The binder covers a largely nonpolar surface of a 5'-nucleotidase from Pseudomonadota, where a helix lies beside several strands and their adjoining loops. It is a 66-residue minibinder that meets this surface with its first and third helices. All structures and binding outcomes described here come from computation, not from experiment.

Target sequence: MKVAFDGDAVIFSEESQEIYDSQGLDAFDKNEKNLANKPLSGGPFKPFLSELHRIQNLFPQSDCPIRIALVTARSAPSHERVIRTLREWKIRIDESLFLGGLQKVEFLKVYQADIFFDDQEENCDSASEEVPTGQVVNLKA

Starting binder sequence: SPSVNFARLMRAMARILGFEDPDEVIEAYEREVGEGEDEERSPEEEQRRLRVFLRFLARLLEERRQ

The predicted pose of the binder on its target:
Amino acid sequence: MKVAFDGDAVIFSEESQEIYDSQGLDAFDKNEKNLANKPLSGGPFKPFLSELHRIQNLFPQSDCPIRIALVTARSAPSHERVIRTLREWKIRIDESLFLGGLQKVEFLKVYQADIFFDDQEENCDSASEEVPTGQVVNLKA
Amino acid sequence: SPSVNFARLMRAMARILGFEDPDEVIEAYEREVGEGEDEERSPEEEQRRLRVFLRFLARLLEERRQ
Repeated sequence: MKVAFDGDAVIFSEESQEIYDSQGLDAFDKNEKNLANKPLSGGPFKPFLSELHRIQNLFPQSDCPIRIALVTARSAPSHERVIRTLREWKIRIDESLFLGGLQKVEFLKVYQADIFFDDQEENCDSASEEVPTGQVVNLKA
Repeated sequence: SPSVNFARLMRAMARILGFEDPDEVIEAYEREVGEGEDEERSPEEEQRRLRVFLRFLARLLEERRQ
């Protein structure tokens, strides 16, 4: 089973996404580069990701029935903070796709994801044409 | 927008993890947590339910491997 997650506002908090939404890509990239050593806060699906990781650890790595993918619009330089955050959490992600401006649905189709989670309606609408997709709700947002 | 059927995801997870009867496992989960099968749930409740179900499956797998 291949489970794919968006990053920001899904497994990570909305903090960085709010900078992007209010100040644009250049401010976002500068912020994330400057804070690359400070782990991102957990989002609404971090506990779900943690349980998937716990299940993975019940199996030998060569015989694990679950693969976890991160599918994010982040690219260089903002990708570094993501990698360091996952290392800090000690959560294994089997594939990490830093797509930038590329459409998630095309990679999800080729990857053959069994399910995808994203917080943005536009991403969920396009992905749901090819992959079962759950829209993530942020309780504070 | 289209919604994911979380019951379909729960069944798929149980089947892939080697449970012979996914519906029996889901029913056992529902009995343990006291949830009704006709209960309507908010999206937030469905998110919580999915995480709790995965914890339940992990516990059963640990018991099987001992």

Each variant is compared with the baseline, the best design up to that point. Substitutions are always in the binder.

## Positions 9 and 50

The first variant combines L to M at position 9 with L to E at position 50. The original leucines rest against target I115 and against target F48 and F117, respectively. The variant underperforms in silico, and its placement is uncertain. Burying a charge between aromatic rings is a plausible cost, but the two effects cannot be separated.

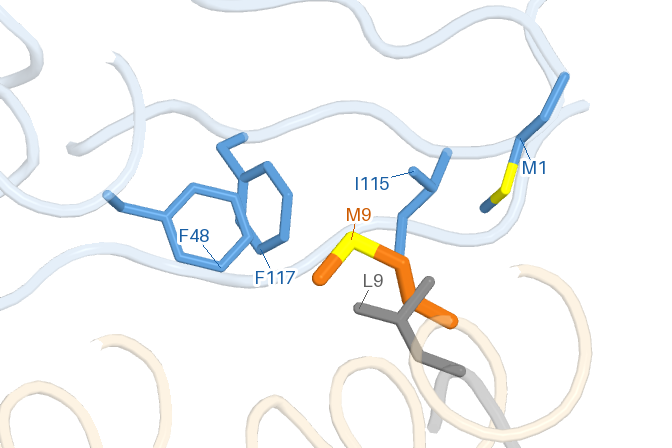
L to M at position 9 near target F48, I115 and F117, with the old side chain gray, the new one orange and target residues blue. Throughout, dashed lines are the polar contacts of just the one model drawn; some don't hold up in repeat predictions, and the text doesn't count them.

## Glutamate at position 9

Binder L9, which contacts target I115, is now changed alone, L to E. By the model, this variant is less likely to bind. No reliable pose emerges, but a carboxylate probably fits poorly against the nonpolar isoleucine.

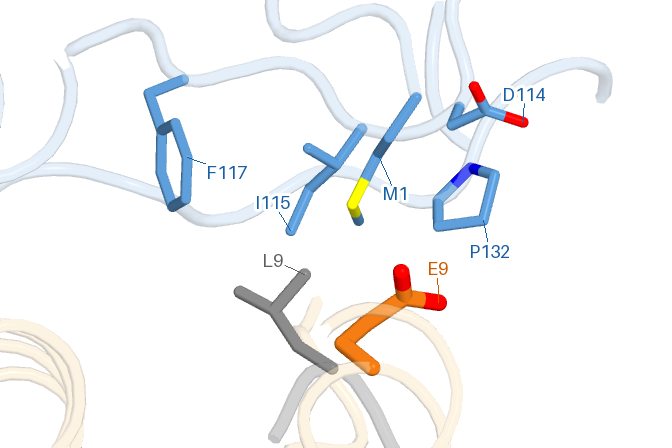
L to E at position 9, with target D114, I115, F117 and P132.

## Proline at position 65

Binder R65 touches target L58 and F59 and hydrogen-bonds to the L58 backbone. With R to P at position 65, predicted binding is about the same, although the pose is doubtful. These contacts near the binder's end may contribute little. The baseline stands.

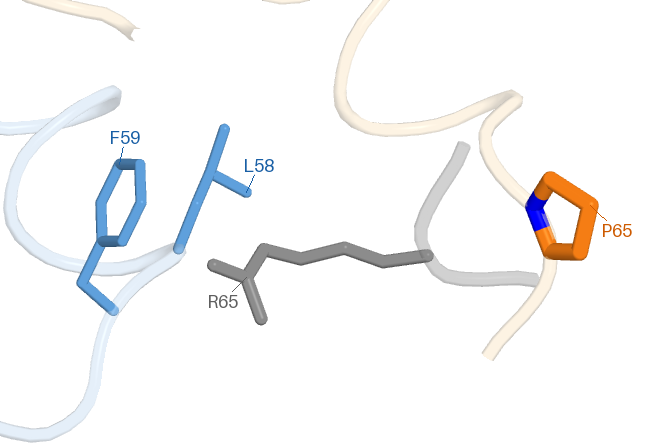
R to P at position 65, overlaid on the earlier pose beside target L58 and F59.

## Glutamine at position 44

E to Q at position 44 neutralizes a side chain lying against target V137 and L139. The variant performs on a par with the baseline in silico and is not kept. Glutamine makes the same contacts, suggesting that the charge is unimportant here.

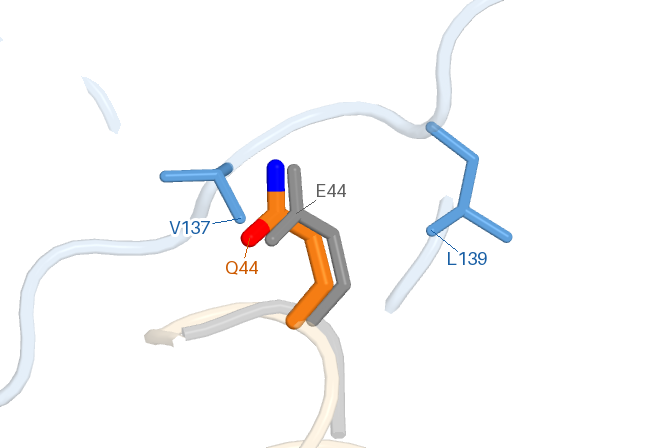
E to Q at position 44, with target V137 and L139.

## Tyrosine at position 9

L to Y at position 9 replaces the leucine touching target I115 with an aromatic residue. The model finds it about as likely to bind, without settling on a pose, and leucine stays. The site may tolerate a large, mostly nonpolar group better than a charge.

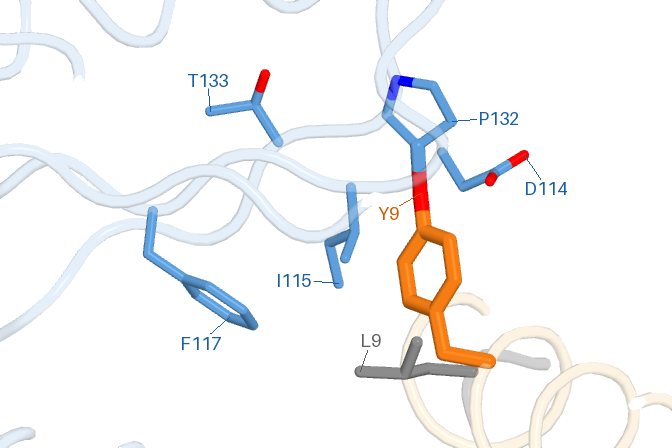
L to Y at position 9, with target D114, I115, F117, P132 and T133.

## Position 1

S to P at position 1 alters a loop residue with no consistent target contact. The computed outcome is essentially unchanged, so the baseline remains. Proline also stays clear of the target, which may explain this. Elsewhere, binder I16 gains contact with target D114, and binder E44 loses target V137.

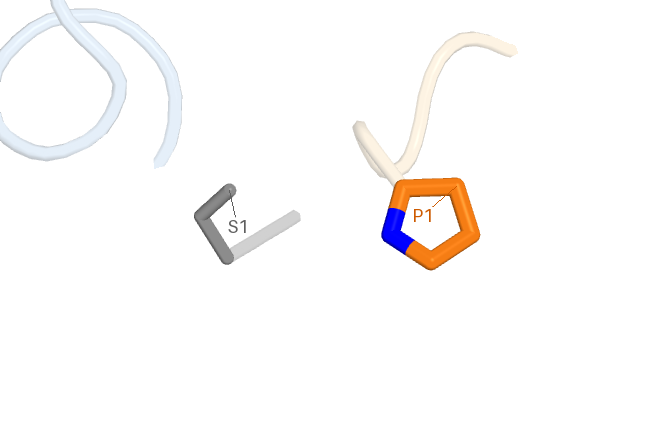
S to P at position 1, with the earlier binder overlaid on the new pose and no target residue close enough to draw.

## Positions 55 and 61

This variant pairs R to E at position 55 with L to M at position 61. Binder R55 forms a salt bridge with target E51, while binder L61 only grazes target I55 and L58. The pair underperforms in silico and cannot be placed reliably. Repulsion between the new glutamate and target E51 could contribute, though neither substitution is isolated.

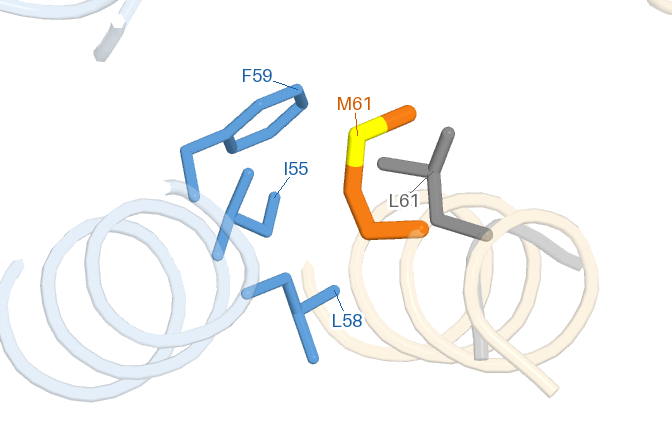
L to M at position 61, overlaid on the earlier pose near target I55, L58 and F59.

## Leucine at position 55

R to L at position 55 alone replaces the arginine that lies against and pairs with target E51. The model rates the variant less likely to bind, with an uncertain pose. Like glutamate, leucine probably makes a poorer neighbor for this acidic residue than arginine does.

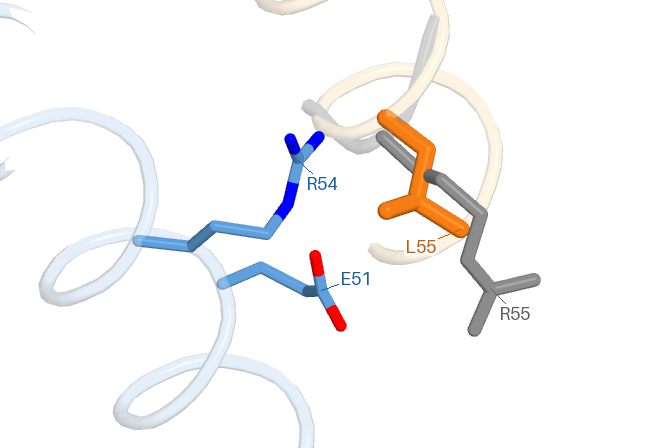
R to L at position 55, with target E51 and R54.

## Position 58

Binder A58 sits against target I55, and A to M at position 58 lengthens its side chain considerably. In silico, the variant underperforms. There is no dependable pose to inspect, but the helices may approach too closely here to admit methionine.

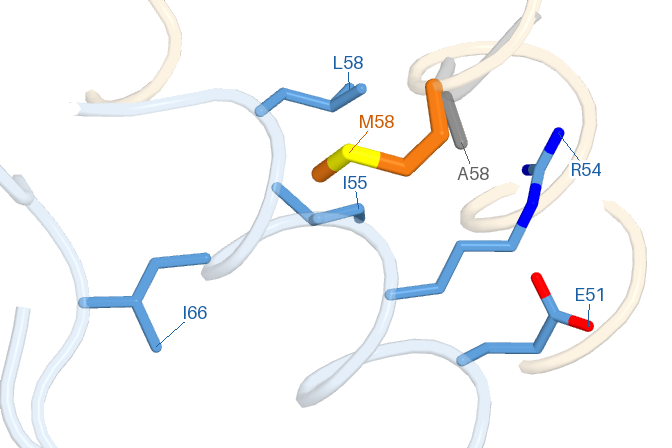
A to M at position 58, overlaid on the earlier pose among target E51, R54, I55, L58 and I66.

## Position 12

A to T at position 12 changes a first-helix residue that has no regular contact with the target. This variant outperforms the baseline in silico and replaces it. Threonine lightly brushes target D114 and I115. Its methyl and hydroxyl groups may suit this boundary between nonpolar and charged surface, although such faint contact is only a partial explanation.

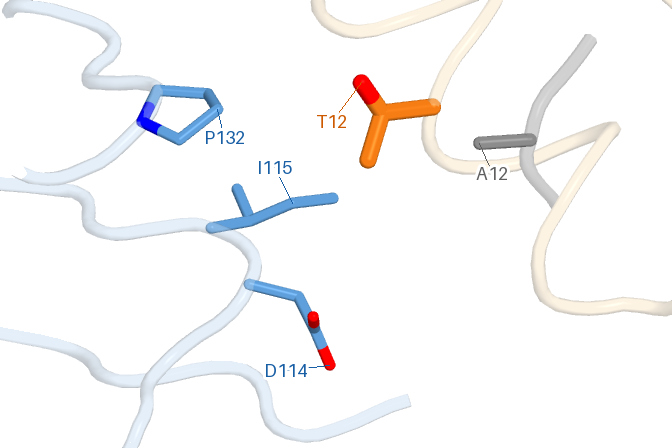
A to T at position 12, with target D114, I115 and P132.

## Position 16

In the new baseline, binder I16 touches target M1 and D114. The substitution I to K at position 16 makes the design far more likely to bind, by the model, and is carried forward.

Lysine keeps both contacts and adds a salt bridge to target D114. The likely advantage is that its hydrocarbon stem still covers the methionine while its amine complements the aspartate, which isoleucine cannot do. Binder L17 also gains target P65, and binder R65 shifts its packing from target L58 to F59.

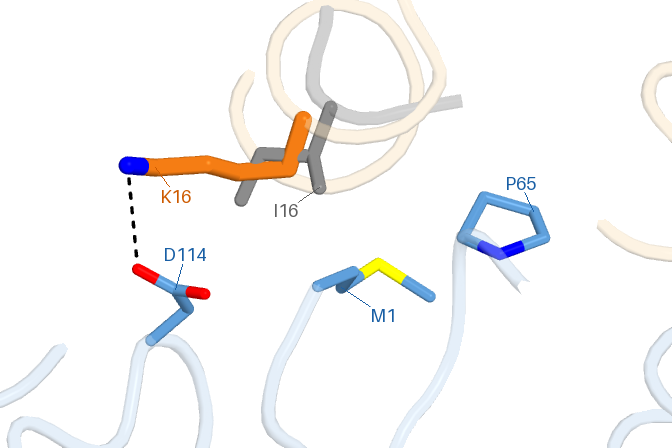
I to K at position 16, with target M1, P65 and D114.

## Serine at position 65

R to S at position 65 removes the side chain that touches target F59, at a residue hydrogen-bonded to the target L58 backbone. The model sees little difference, and arginine is retained. Serine makes no lasting target contact, so, as with proline, the position appears dispensable.

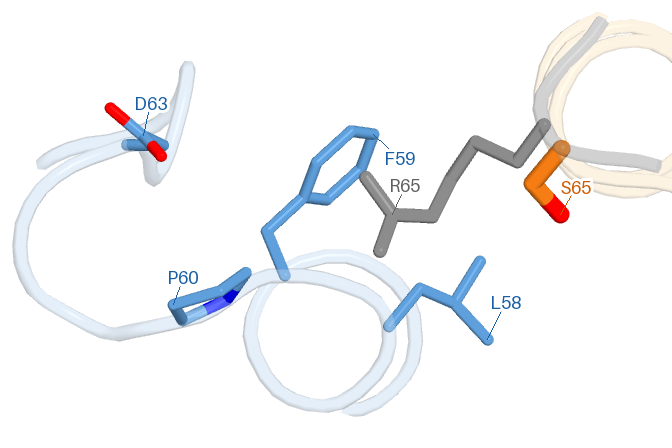
R to S at position 65, with target L58, F59, P60 and D63.

## Phenylalanine at position 47

Binder Q47 lies against target F45 and hydrogen-bonds to the backbone of target V137. With Q to F at position 47, the variant underperforms in silico. The ring still meets target F45, but the hydrogen bond disappears, the pose shifts, and binder L9 loses target F117, P132 and T133. A polar side chain here probably helps hold the binder in register.

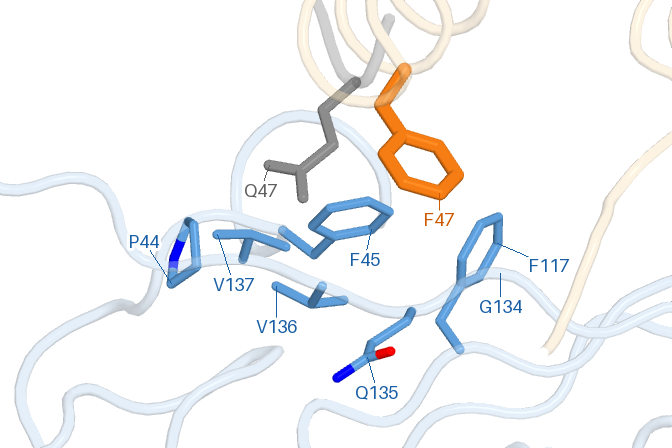
Q to F at position 47, with target F45, F117, V136 and V137.

## Position 13

M to S at position 13 shortens a side chain that reaches target M1, F48 and I115. By the model, the variant is far less likely to bind, and its position on the target is unresolved. Small, polar serine presumably leaves empty a hydrophobic space that methionine fills.

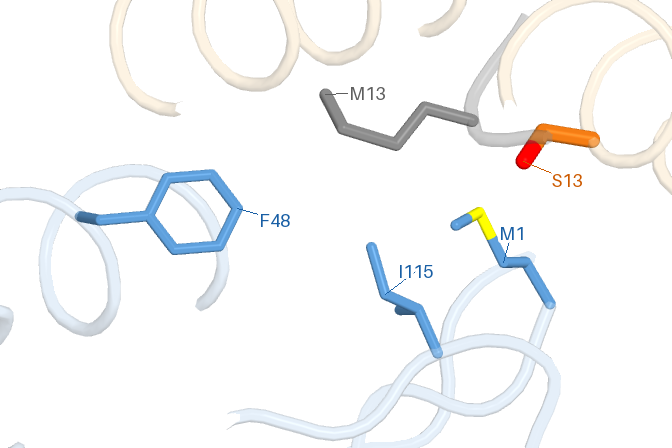
M to S at position 13, with target M1, F48 and I115.

## Positions 44 and 62

E to S at position 44 accompanies E to Y at position 62. Binder E44 only skims target V137 in this baseline, whereas binder E62 touches target L58 and forms a salt bridge with target R54. The variant underperforms by a wide margin in silico. It adopts a different pose, with the serine glancing off target F59 and the tyrosine making no stable contact. Loss of the salt bridge is a plausible cause, but the serine may share responsibility.

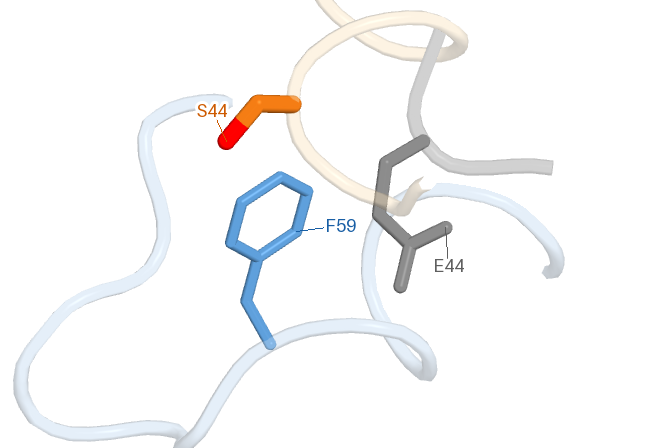
E to S at position 44 near target F59, with the earlier binder overlaid on the new pose.

## Positions 9 and 51

This variant joins L to I at position 9 with R to L at position 51. Binder L9 contacts target I115, F117, P132 and T133, and binder R51 lies over target P47 and F48. Together the substitutions outperform the baseline in silico, and both are carried forward.

Each new residue keeps its predecessor's partners. Binder L50 gains target F45, while binder R55 loses its salt bridge to target E51, so that bridge is apparently not essential. Leucine may match the proline and phenylalanine rings better than charged arginine, and isoleucine may fit its site more snugly, but neither can be credited alone.

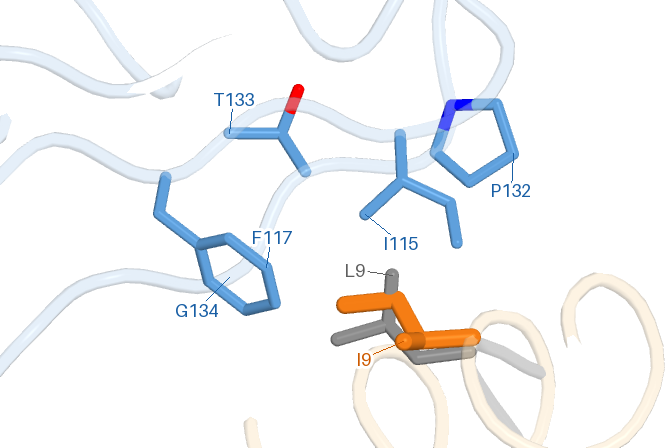
L to I at position 9, with target I115, F117, P132 and T133.

## Glutamate at position 47

Q to E at position 47 adds charge to a residue that touches target F45 and V136 and hydrogen-bonds to the target V137 backbone. The predicted likelihood of binding hardly moves, and glutamine stays. Glutamate preserves these interactions, although binder E44 loses target V137. Unlike phenylalanine, it retains the shape and hydrogen bonding that this site seems to prefer.

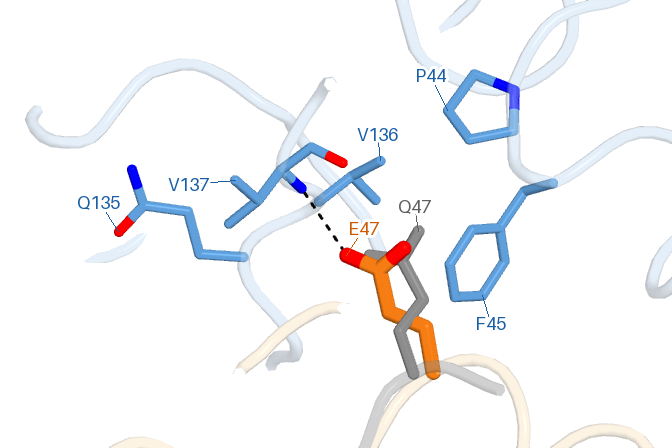
Q to E at position 47, with target F45, V136 and V137.

## Valine at position 44

Binder E44, here against target V137 and L139, undergoes E to V. The variant matches the baseline in silico and is not adopted. Valine reaches the same partners, while binder M13 loses target I115. As with glutamine, the contact seems fairly indifferent to side-chain chemistry.

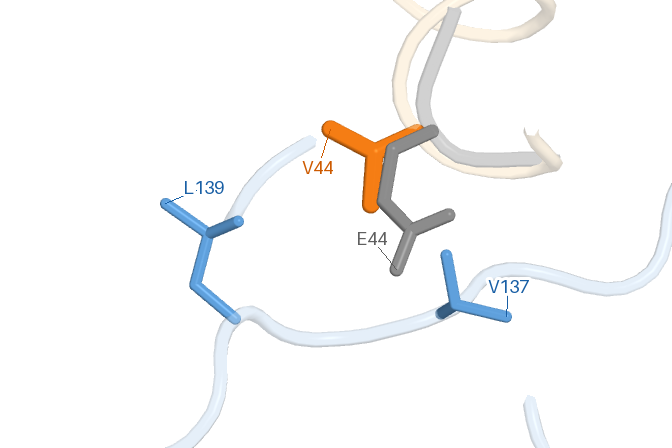
E to V at position 44, with target V137 and L139.

## Position 43

P to L at position 43 replaces a residue in marginal contact with target V137. By the model, binding is about equally likely, and proline is kept. Leucine lies against target Q135 and V137, and binder Q47 also gains packing with V137. However, binder E44 loses target V137 and binder L50 loses target F45, so the changes may cancel.

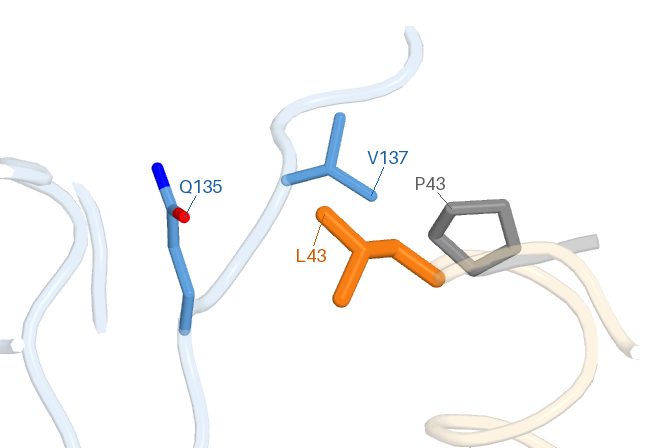
P to L at position 43, with target Q135 and V137.

## The resulting design

The best design carries L to I at position 9, A to T at position 12, I to K at position 16 and R to L at position 51. It far outperforms the starting binder in silico, and its interface is predicted with confidence.

Final binder sequence: SPSVNFARIMRTMARKLGFEDPDEVIEAYEREVGEGEDEERSPEEEQRRLLVFLRFLARLLEERRQ

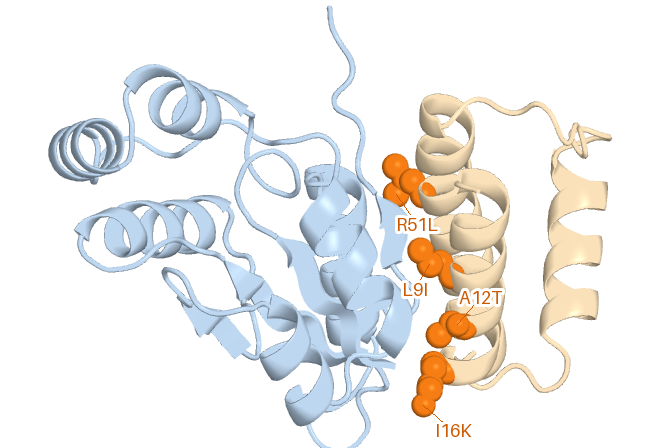
The final complex, with the target pale blue, the binder pale orange and side chains that differ from the start as orange spheres.

## What the target favors

The predictions favor a hydrophobic center over target M1, F48, I115 and F117. Binder M13 appears especially important, with I9, L50 and L51 alongside it. Binder L17 and L54 extend this nonpolar surface but are not varied. A small residue seems preferable at binder position 58, facing target I55.

Around this center, the model favors complementary polar groups: lysine at binder position 16 for target D114, threonine nearby at 12, and glutamine or glutamate at 47 for the target V137 backbone. Arginine at 55 is preferred beside target E51, and glutamate at 62 is worth keeping opposite target R54, though that evidence comes from a paired substitution.

The predictions argue against an acid at binder position 9 and possibly 50, a small polar residue at 13, an aromatic ring at 47, leucine at 55 and a long side chain at 58. Binder positions 1, 43, 44 and 65 tolerate the single substitutions tried, without a computed gain.